# Substitutions in a nanobody designed against a *Halocatena marina* NUDIX protein

A tryptophan on a strand of the NUDIX domain-containing protein from *Halocatena marina* marks the site examined here, flanked by a second tryptophan and a proline- and lysine-containing loop. The binder is a 113-residue nanobody. All structures and effects on binding are computed estimates, not measurements.

Target sequence, possibly one domain of the protein: MGKNACPTCTVHIFHVPCPCAGVAVRKEATVLLIQRASPPYQGTWALPGGVIEYGESPDEAATRELREESNLTVSPTDLTLTSTRGWNDEVDDPYDVSTVRVCFGVSRVQTTGEPKAGADVQAVRFWSPKKSKRSYNRVS

Starting nanobody: EVQLVESGGGVVQPGGSLRLSCVASRIIVSDIMLAWYRQTPGNQRDWLATIDSSGDTEYADSVKGRFTVSRDNAKNTVYLQMNSLRPEDTALYYCRDEIDDYWGQGTLVTVSS

This is the structural model for those sequences.
């Protein structure tokens, strides 16, 4: 047993970062961002995305969050992995949150639907977050 | 290291105007997405306005029509023009690099009769 095992039940307990996935939907030089409606980081603009749920792969989580937050649908197999990143989020919470963020890219023309703010989102919009086509990897 | 410095805050009467400046160093303001926020004691920072690298803008409903964000690339500066100020606009005002999460130190605006 490792040092994270429960001494009475032998169940392993792991202190791990929260897994998150997001997707940059590109339309020419712009990228779809969502504006957060709730704390933490209310009002900030970020990629559609969120926590990878039990039993999901990162691409499945990214497409689920995209649909939920922006009304856009895409097959997970159309996503291209663009980056991975560790991040420590500062939140008003008794625990610090550490995340691992898996970011994907996809072209707007590969998606279906019209962008519309969904759950926990107050706005969606295509922005030019940086000059040039460099990756944007901040996930909501 | 990237640095954002706000200035232009002060005391103004209701109905008055102020222009805030956010001067950037070690980053080019026309290459980034930059936003203005404000904060009152005991509350989270509230988003006010954003300008992206192409110059497109968006405003919170509470300030739309009264506040205007603009950019002067030669001075590497983003501005917040605040008109028709109200006592509710009293706050510490921040600029932020939305992408890389750099904040300025803030500039205080007080609207009082």
């Amino acid at each position: 047993m490792g040092k994270n095992a429960c001494p009475t039940c032998t169940v392993h307990i792991f202190h791990v970062p929260c897994p998150c996935a997001g997707v940059a939907v590109r339309k020419e030089a712009t990228v779809l961002l969502i504006q957060r409606a709730s704390p933490p980081y209310q009002g900030t603009w970020a990629l559609p995305g969120g926590v990878i749920e039990y039993g999901e792969s990162p691409d499945e989580a990214a497409t689920r969050e995209l649909r939920e937050e922006s009304n856009l649908t895409v097959s997970p197999t159309d996503l291209t992995l663009t980056s991975t990143r560790g991040w420590n989020d500062e939140v008003d919470d008794p625990y610090d949150v550490s995340t691992v963020r898996v970011c994907f890219g996809v072209s707007r023309v590969q998606t279906t639907g019209e962008p519309k703010a969904g759950a926990d989102v107050q706005a969606v919009r295509f922005w030019s977050p940086k000059k040039s086509k460099r990756s944007y990897n901040r996930v909501s | 290291e990237v640095q954002l410095v706000e200035s232009g805050g002060g005391v103004v009467q209701p109905g008055g105007s102020l222009r805030l400046s956010c001067v950037a160093s070690r980053i080019i303001v026309s290459d980034i997405m930059l936003a203005w926020y404000r904060q009152t004691p005991g509350n989270q920072r509230d988003w006010l306005a954003t300008i992206d690298s192409s110059g497109d803008t968006e405003y919170a409903d509470s300030v739309k029509g009264r506040f205007t964000v603009s950019r002067d690339n030669a001075k590497n500066t983003v501005y917040l023009q605040m008109n028709s100020l109200r006592p509710e606009d009293t706050a510490l005002y921040y600029c932020r690099d939305e992408i890389d999460d750099y904040w300025g130190q803030g500039t205080l605006v007080t609207v009082s009769s």

Numbering is sequential along each chain rather than by an antibody scheme. Substitutions are always in the nanobody, and each mutant is built on and compared with the running best.

## D100W

Asp100 in CDR3 only grazes target Lys130. With tryptophan here, predicted binding is greatly reduced. No reliable pose emerges, and although the large ring may be hard to accommodate, the old contact does not explain the loss.

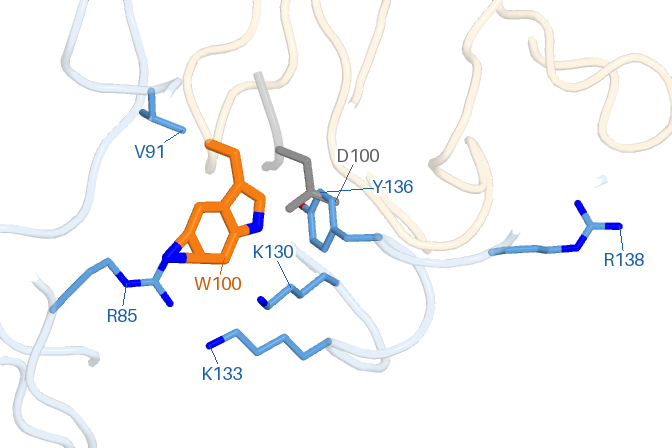
D100W near target Lys130, Tyr136 and Arg138, with the old side chain gray, the new one orange and target residues blue. Dashes in these pictures mark polar contacts in a single prediction; the description keeps to bonds found in a majority of the models.

## I32F + D52Y

Ile32 in CDR1 brushes target Pro129, while Asp52 in CDR2 lies against target Trp127 and Ser128 and hydrogen-bonds to the Ser128 backbone. The pair is predicted to weaken binding severely. The mutant has no convincing placement, and either new ring could be responsible.

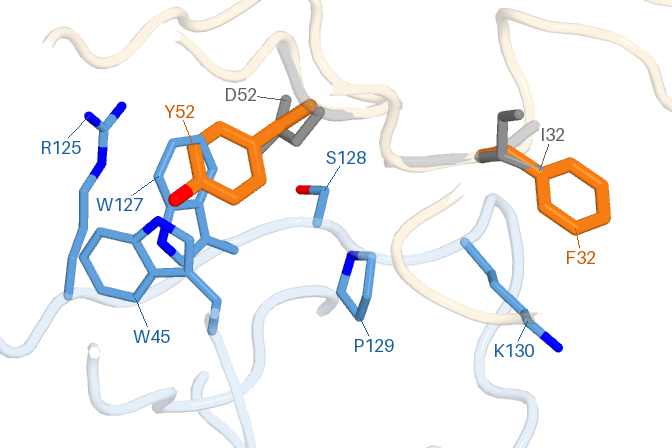
I32F + D52Y laid onto the earlier pose, near target Trp127, Ser128 and Pro129.

## E58A + E98N

Glu58 in CDR2 forms a salt bridge with target Arg125 and rests on Trp127; Glu98 in CDR3 scarcely reaches target Thr44 and Trp45. Predicted binding is improved, and this mutant becomes the running best. Ala58 gives up the salt bridge but still meets Trp127, and Asn98 hydrogen-bonds to the Trp45 backbone. A short, neutral amide may suit that backbone better than a carboxylate, though neither substitution is tested alone.

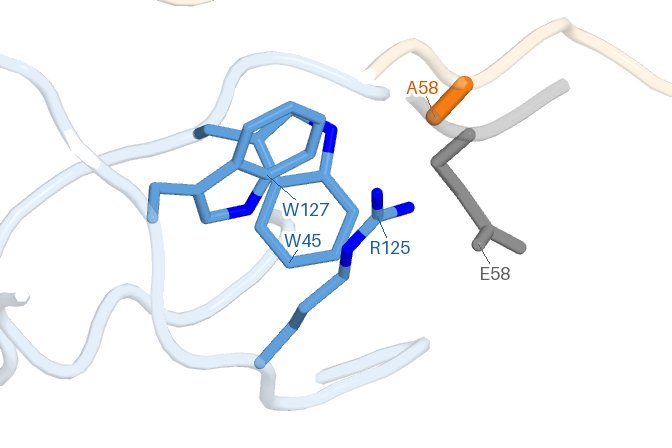
E58A beside target Trp45, Arg125 and Trp127.

## M33L

Met33 in CDR1 nestles among target Leu33, Trp45, Trp127 and Pro129. The leucine mutant underperforms in silico. It keeps only the Trp127 contact, suggesting that a branched side chain cannot reach across this hydrophobic patch as the longer, flexible methionine does.

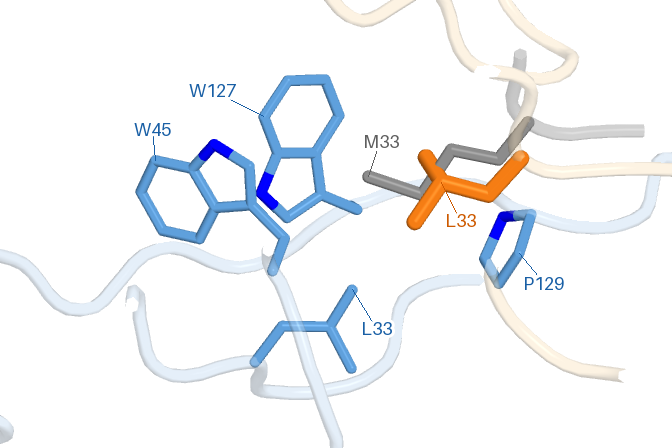
M33L among target Leu33, Trp45, Trp127 and Pro129.

## M33L + D52Y

This mutant replaces both Met33, on the hydrophobic patch, and Asp52, which bonds to the target Ser128 backbone. It is predicted to impair binding sharply, and no dependable pose results. Since M33L alone costs less, Tyr52 probably adds damage of its own.

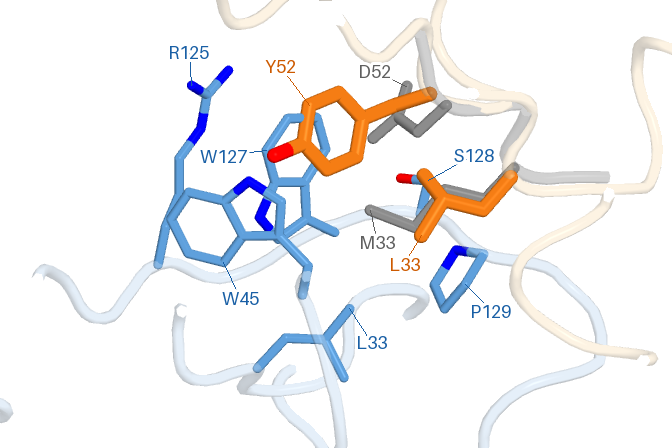
M33L + D52Y laid onto the earlier pose, near target Trp45, Trp127, Ser128 and Pro129.

## D100Q

In the running best, Asp100 makes only glancing contact with target Arg85 and Tyr136. Predicted binding is essentially unchanged, so the substitution is not kept. Gln100 finds no lasting partner, while framework Gln44 gains contact with target Pro39. The charge at position 100 seems dispensable, which points to size or hydrophobicity as the trouble with tryptophan.

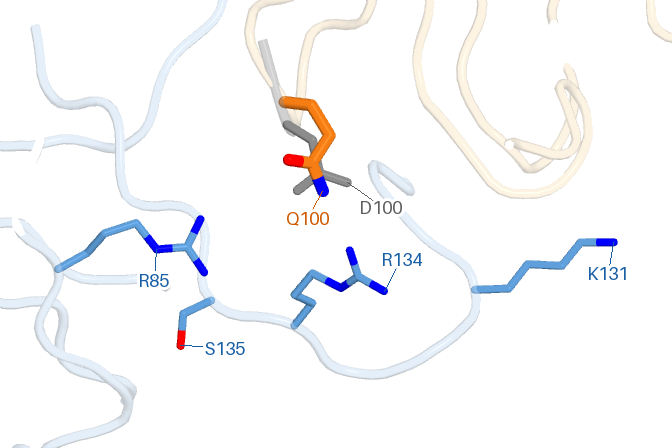
D100Q near target Arg85, Lys131 and Arg134.

## I99D

Ile99 in CDR3 rests against target Pro129. Aspartate is predicted to strengthen binding and joins E58A + E98N in the running best. Asp99 forms salt bridges with target Lys130 and Arg138, leans on Arg134 and bonds to Arg138 through its own backbone. A carboxylate plausibly complements this basic cluster as a hydrocarbon cannot.

Elsewhere, nanobody Tyr37 gains a hydrogen bond to the target Gln42 backbone, and Thr50 now touches and bonds to target Trp45. Nanobody Gln44 and Trp47 lose contact with target Pro40 and Trp45, respectively.

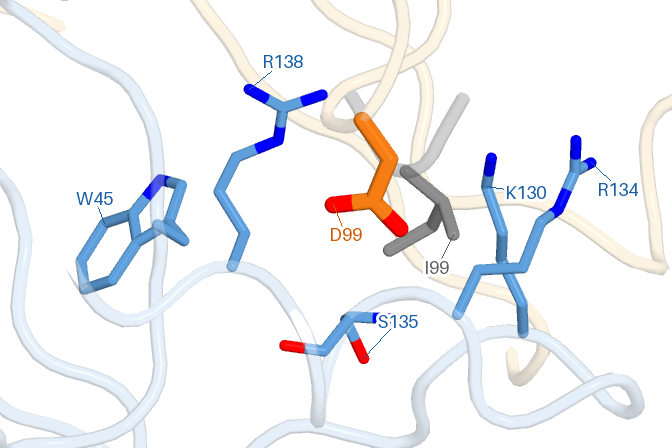
I99D near target Lys130, Arg134 and Arg138, with the old binder laid onto the new pose.

## T50R

Thr50 in CDR2 sits against target Trp45 and Trp127, hydrogen-bonding to the former. Arginine underperforms by a wide margin in silico. The complex cannot be modelled with confidence, perhaps because a long, charged side chain finds no room beside the tryptophans.

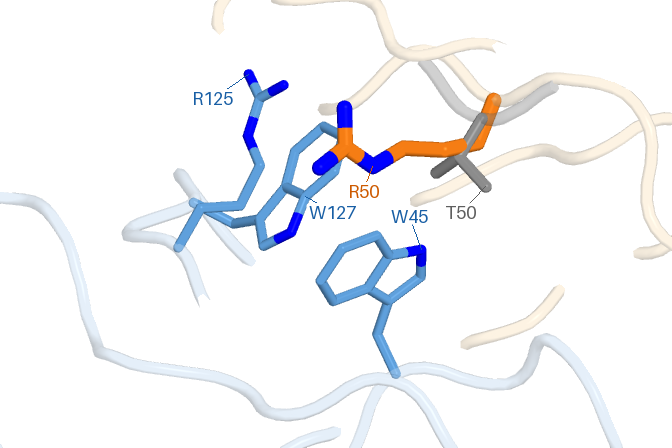
T50R laid onto the earlier pose, near target Trp45, Arg125 and Trp127.

## T57R

Thr57 in CDR2 hydrogen-bonds to target Arg125 through its backbone. Arginine leaves predicted binding about the same and is not retained. The bond persists, as expected of a contact that does not involve the side chain.

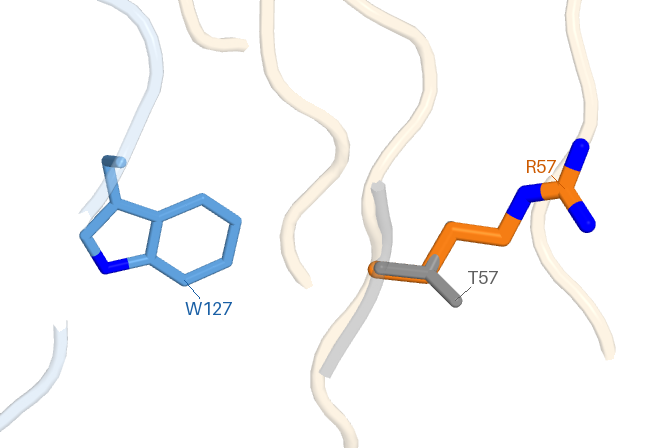
T57R near target Trp127.

## D52G + N98S

Asp52 bonds to the backbone of target Ser128, and Asn98 to that of target Trp45, which it also lies against. Predicted binding is markedly reduced. Gly52 hardly reaches Trp127 and Ser128, Ser98 has no stable contact, and nanobody Tyr37, Thr50 and Arg96 lose hydrogen bonds. Nanobody Asp56 takes up contacts with Trp127 and Ser128, and Asp100 pairs with target Lys130, apparently without compensating. Shortening both side chains probably loosens the interface, but their shares cannot be separated.

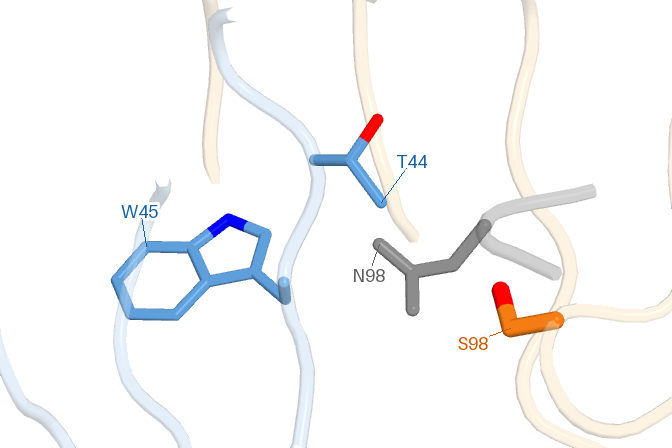
N98S beside target Thr44 and Trp45.

## D31Q + D52H

Asp31 in CDR1 touches target Lys131, and Asp52 adjoins target Trp127 and Ser128. These substitutions are predicted to weaken binding greatly. No credible pose is found. Both remove a negative charge beside a lysine-bearing loop, and either could account for the result.

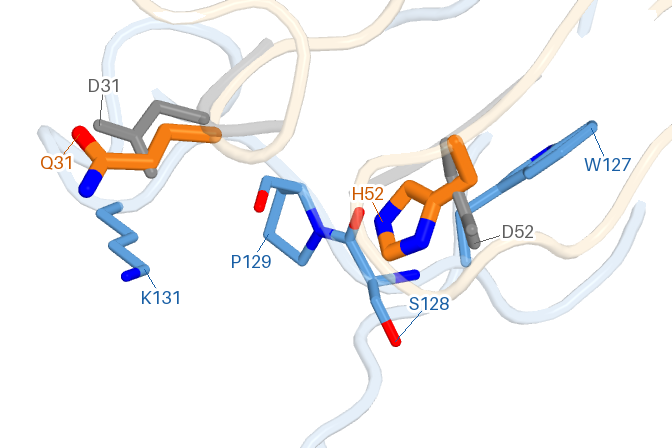
D31Q + D52H laid onto the earlier pose, near target Trp127, Ser128 and Lys131.

## D52F + A58Y

Asp52 and Ala58 both contact target Trp127, with Asp52 also bonding to Ser128. In silico, the mutant underperforms heavily. The nanobody shifts: Phe52 meets target Trp45, Arg125 and Trp127, Tyr58 meets Trp45, and Asp56 pairs with Arg125, while Thr50 loses both tryptophans. The added aromatic packing seems a poor exchange for the original arrangement, including the Ser128 hydrogen bond that phenylalanine's ring cannot make.

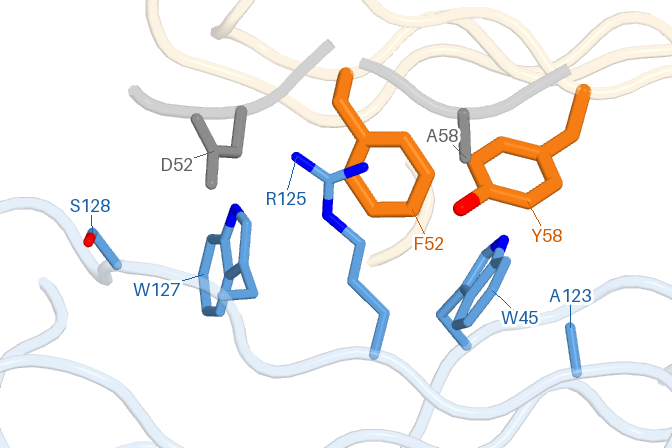
D52F + A58Y near target Trp45, Arg125 and Trp127.

## N98H + D99F

Asn98 engages target Trp45, and Asp99 pairs with target Lys130 and Arg138. The combination is predicted to impair binding. His98 preserves the Trp45 contacts, whereas Phe99 turns to target Leu33 and Pro129. The pose moves, with contacts gained and lost elsewhere; nanobody Met33, for example, leaves Trp45. The missing salt bridges are a likely cause, consistent with I99D, although histidine may contribute.

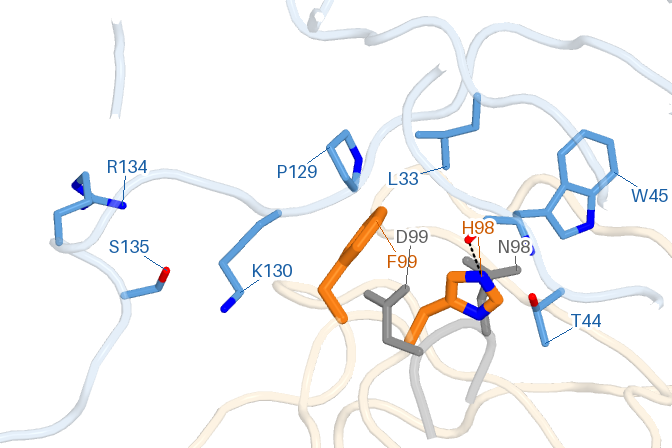
N98H + D99F near target Trp45, Pro129, Lys130 and Arg134.

## D97E

Asp97 in CDR3 just skims target Arg134. With glutamate, predicted binding is comparable, and the running best stands. Glu97 makes no persistent contact, so the extra length appears to offer little, although neighboring Arg96 gains packing against target Thr44.

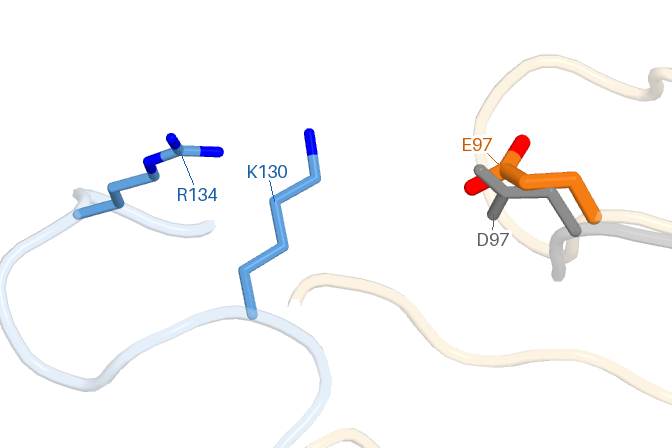
D97E near target Lys130 and Arg134.

## S54T

Ser54 in CDR2 hydrogen-bonds to target Ser128. Predicted binding is little changed, and serine stays. Thr54 touches Ser128 without that bond, suggesting that the bond is minor or that packing offsets its loss.

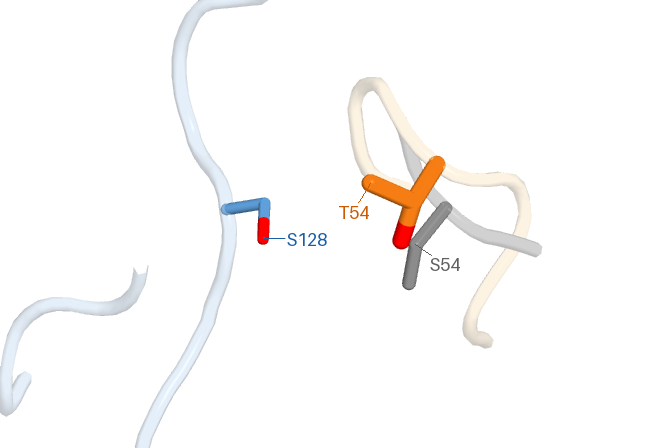
S54T beside target Ser128.

## The final design and what the predictions favor

The best design overall carries E58A + E98N + I99D. It far outperforms the starting nanobody in silico, with a confidently modelled interface.

Final nanobody: EVQLVESGGGVVQPGGSLRLSCVASRIIVSDIMLAWYRQTPGNQRDWLATIDSSGDTAYADSVKGRFTVSRDNAKNTVYLQMNSLRPEDTALYYCRDNDDDYWGQGTLVTVSS

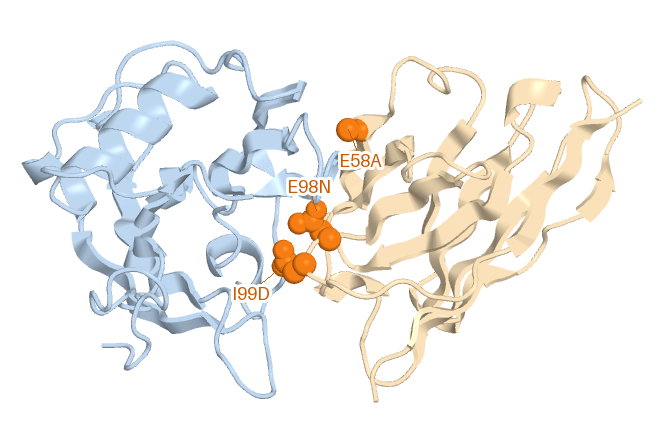
The final complex, with the target pale blue, the nanobody pale orange and side chains that differ from the start as orange spheres.

The predictions favor a close fit around target Trp45 and Trp127: flexible, hydrophobic methionine at nanobody position 33, small, polar threonine at 50, and alanine at 58 together with an asparagine at 98 that bonds to the Trp45 backbone. They also favor aspartate at 52, bonded to the target Ser128 backbone; every mutant replacing it fares much worse, though each carries another substitution. The clearest single gain is aspartate at 99, facing target Lys130, Arg134 and Arg138.

Positions 54, 57, 97 and 100 tolerate threonine, arginine, glutamate and glutamine, respectively, without predicted benefit. The changes to avoid are leucine at 33, arginine at 50, tryptophan at 100 and, probably, rings or glycine at 52 and hydrophobic side chains at 99.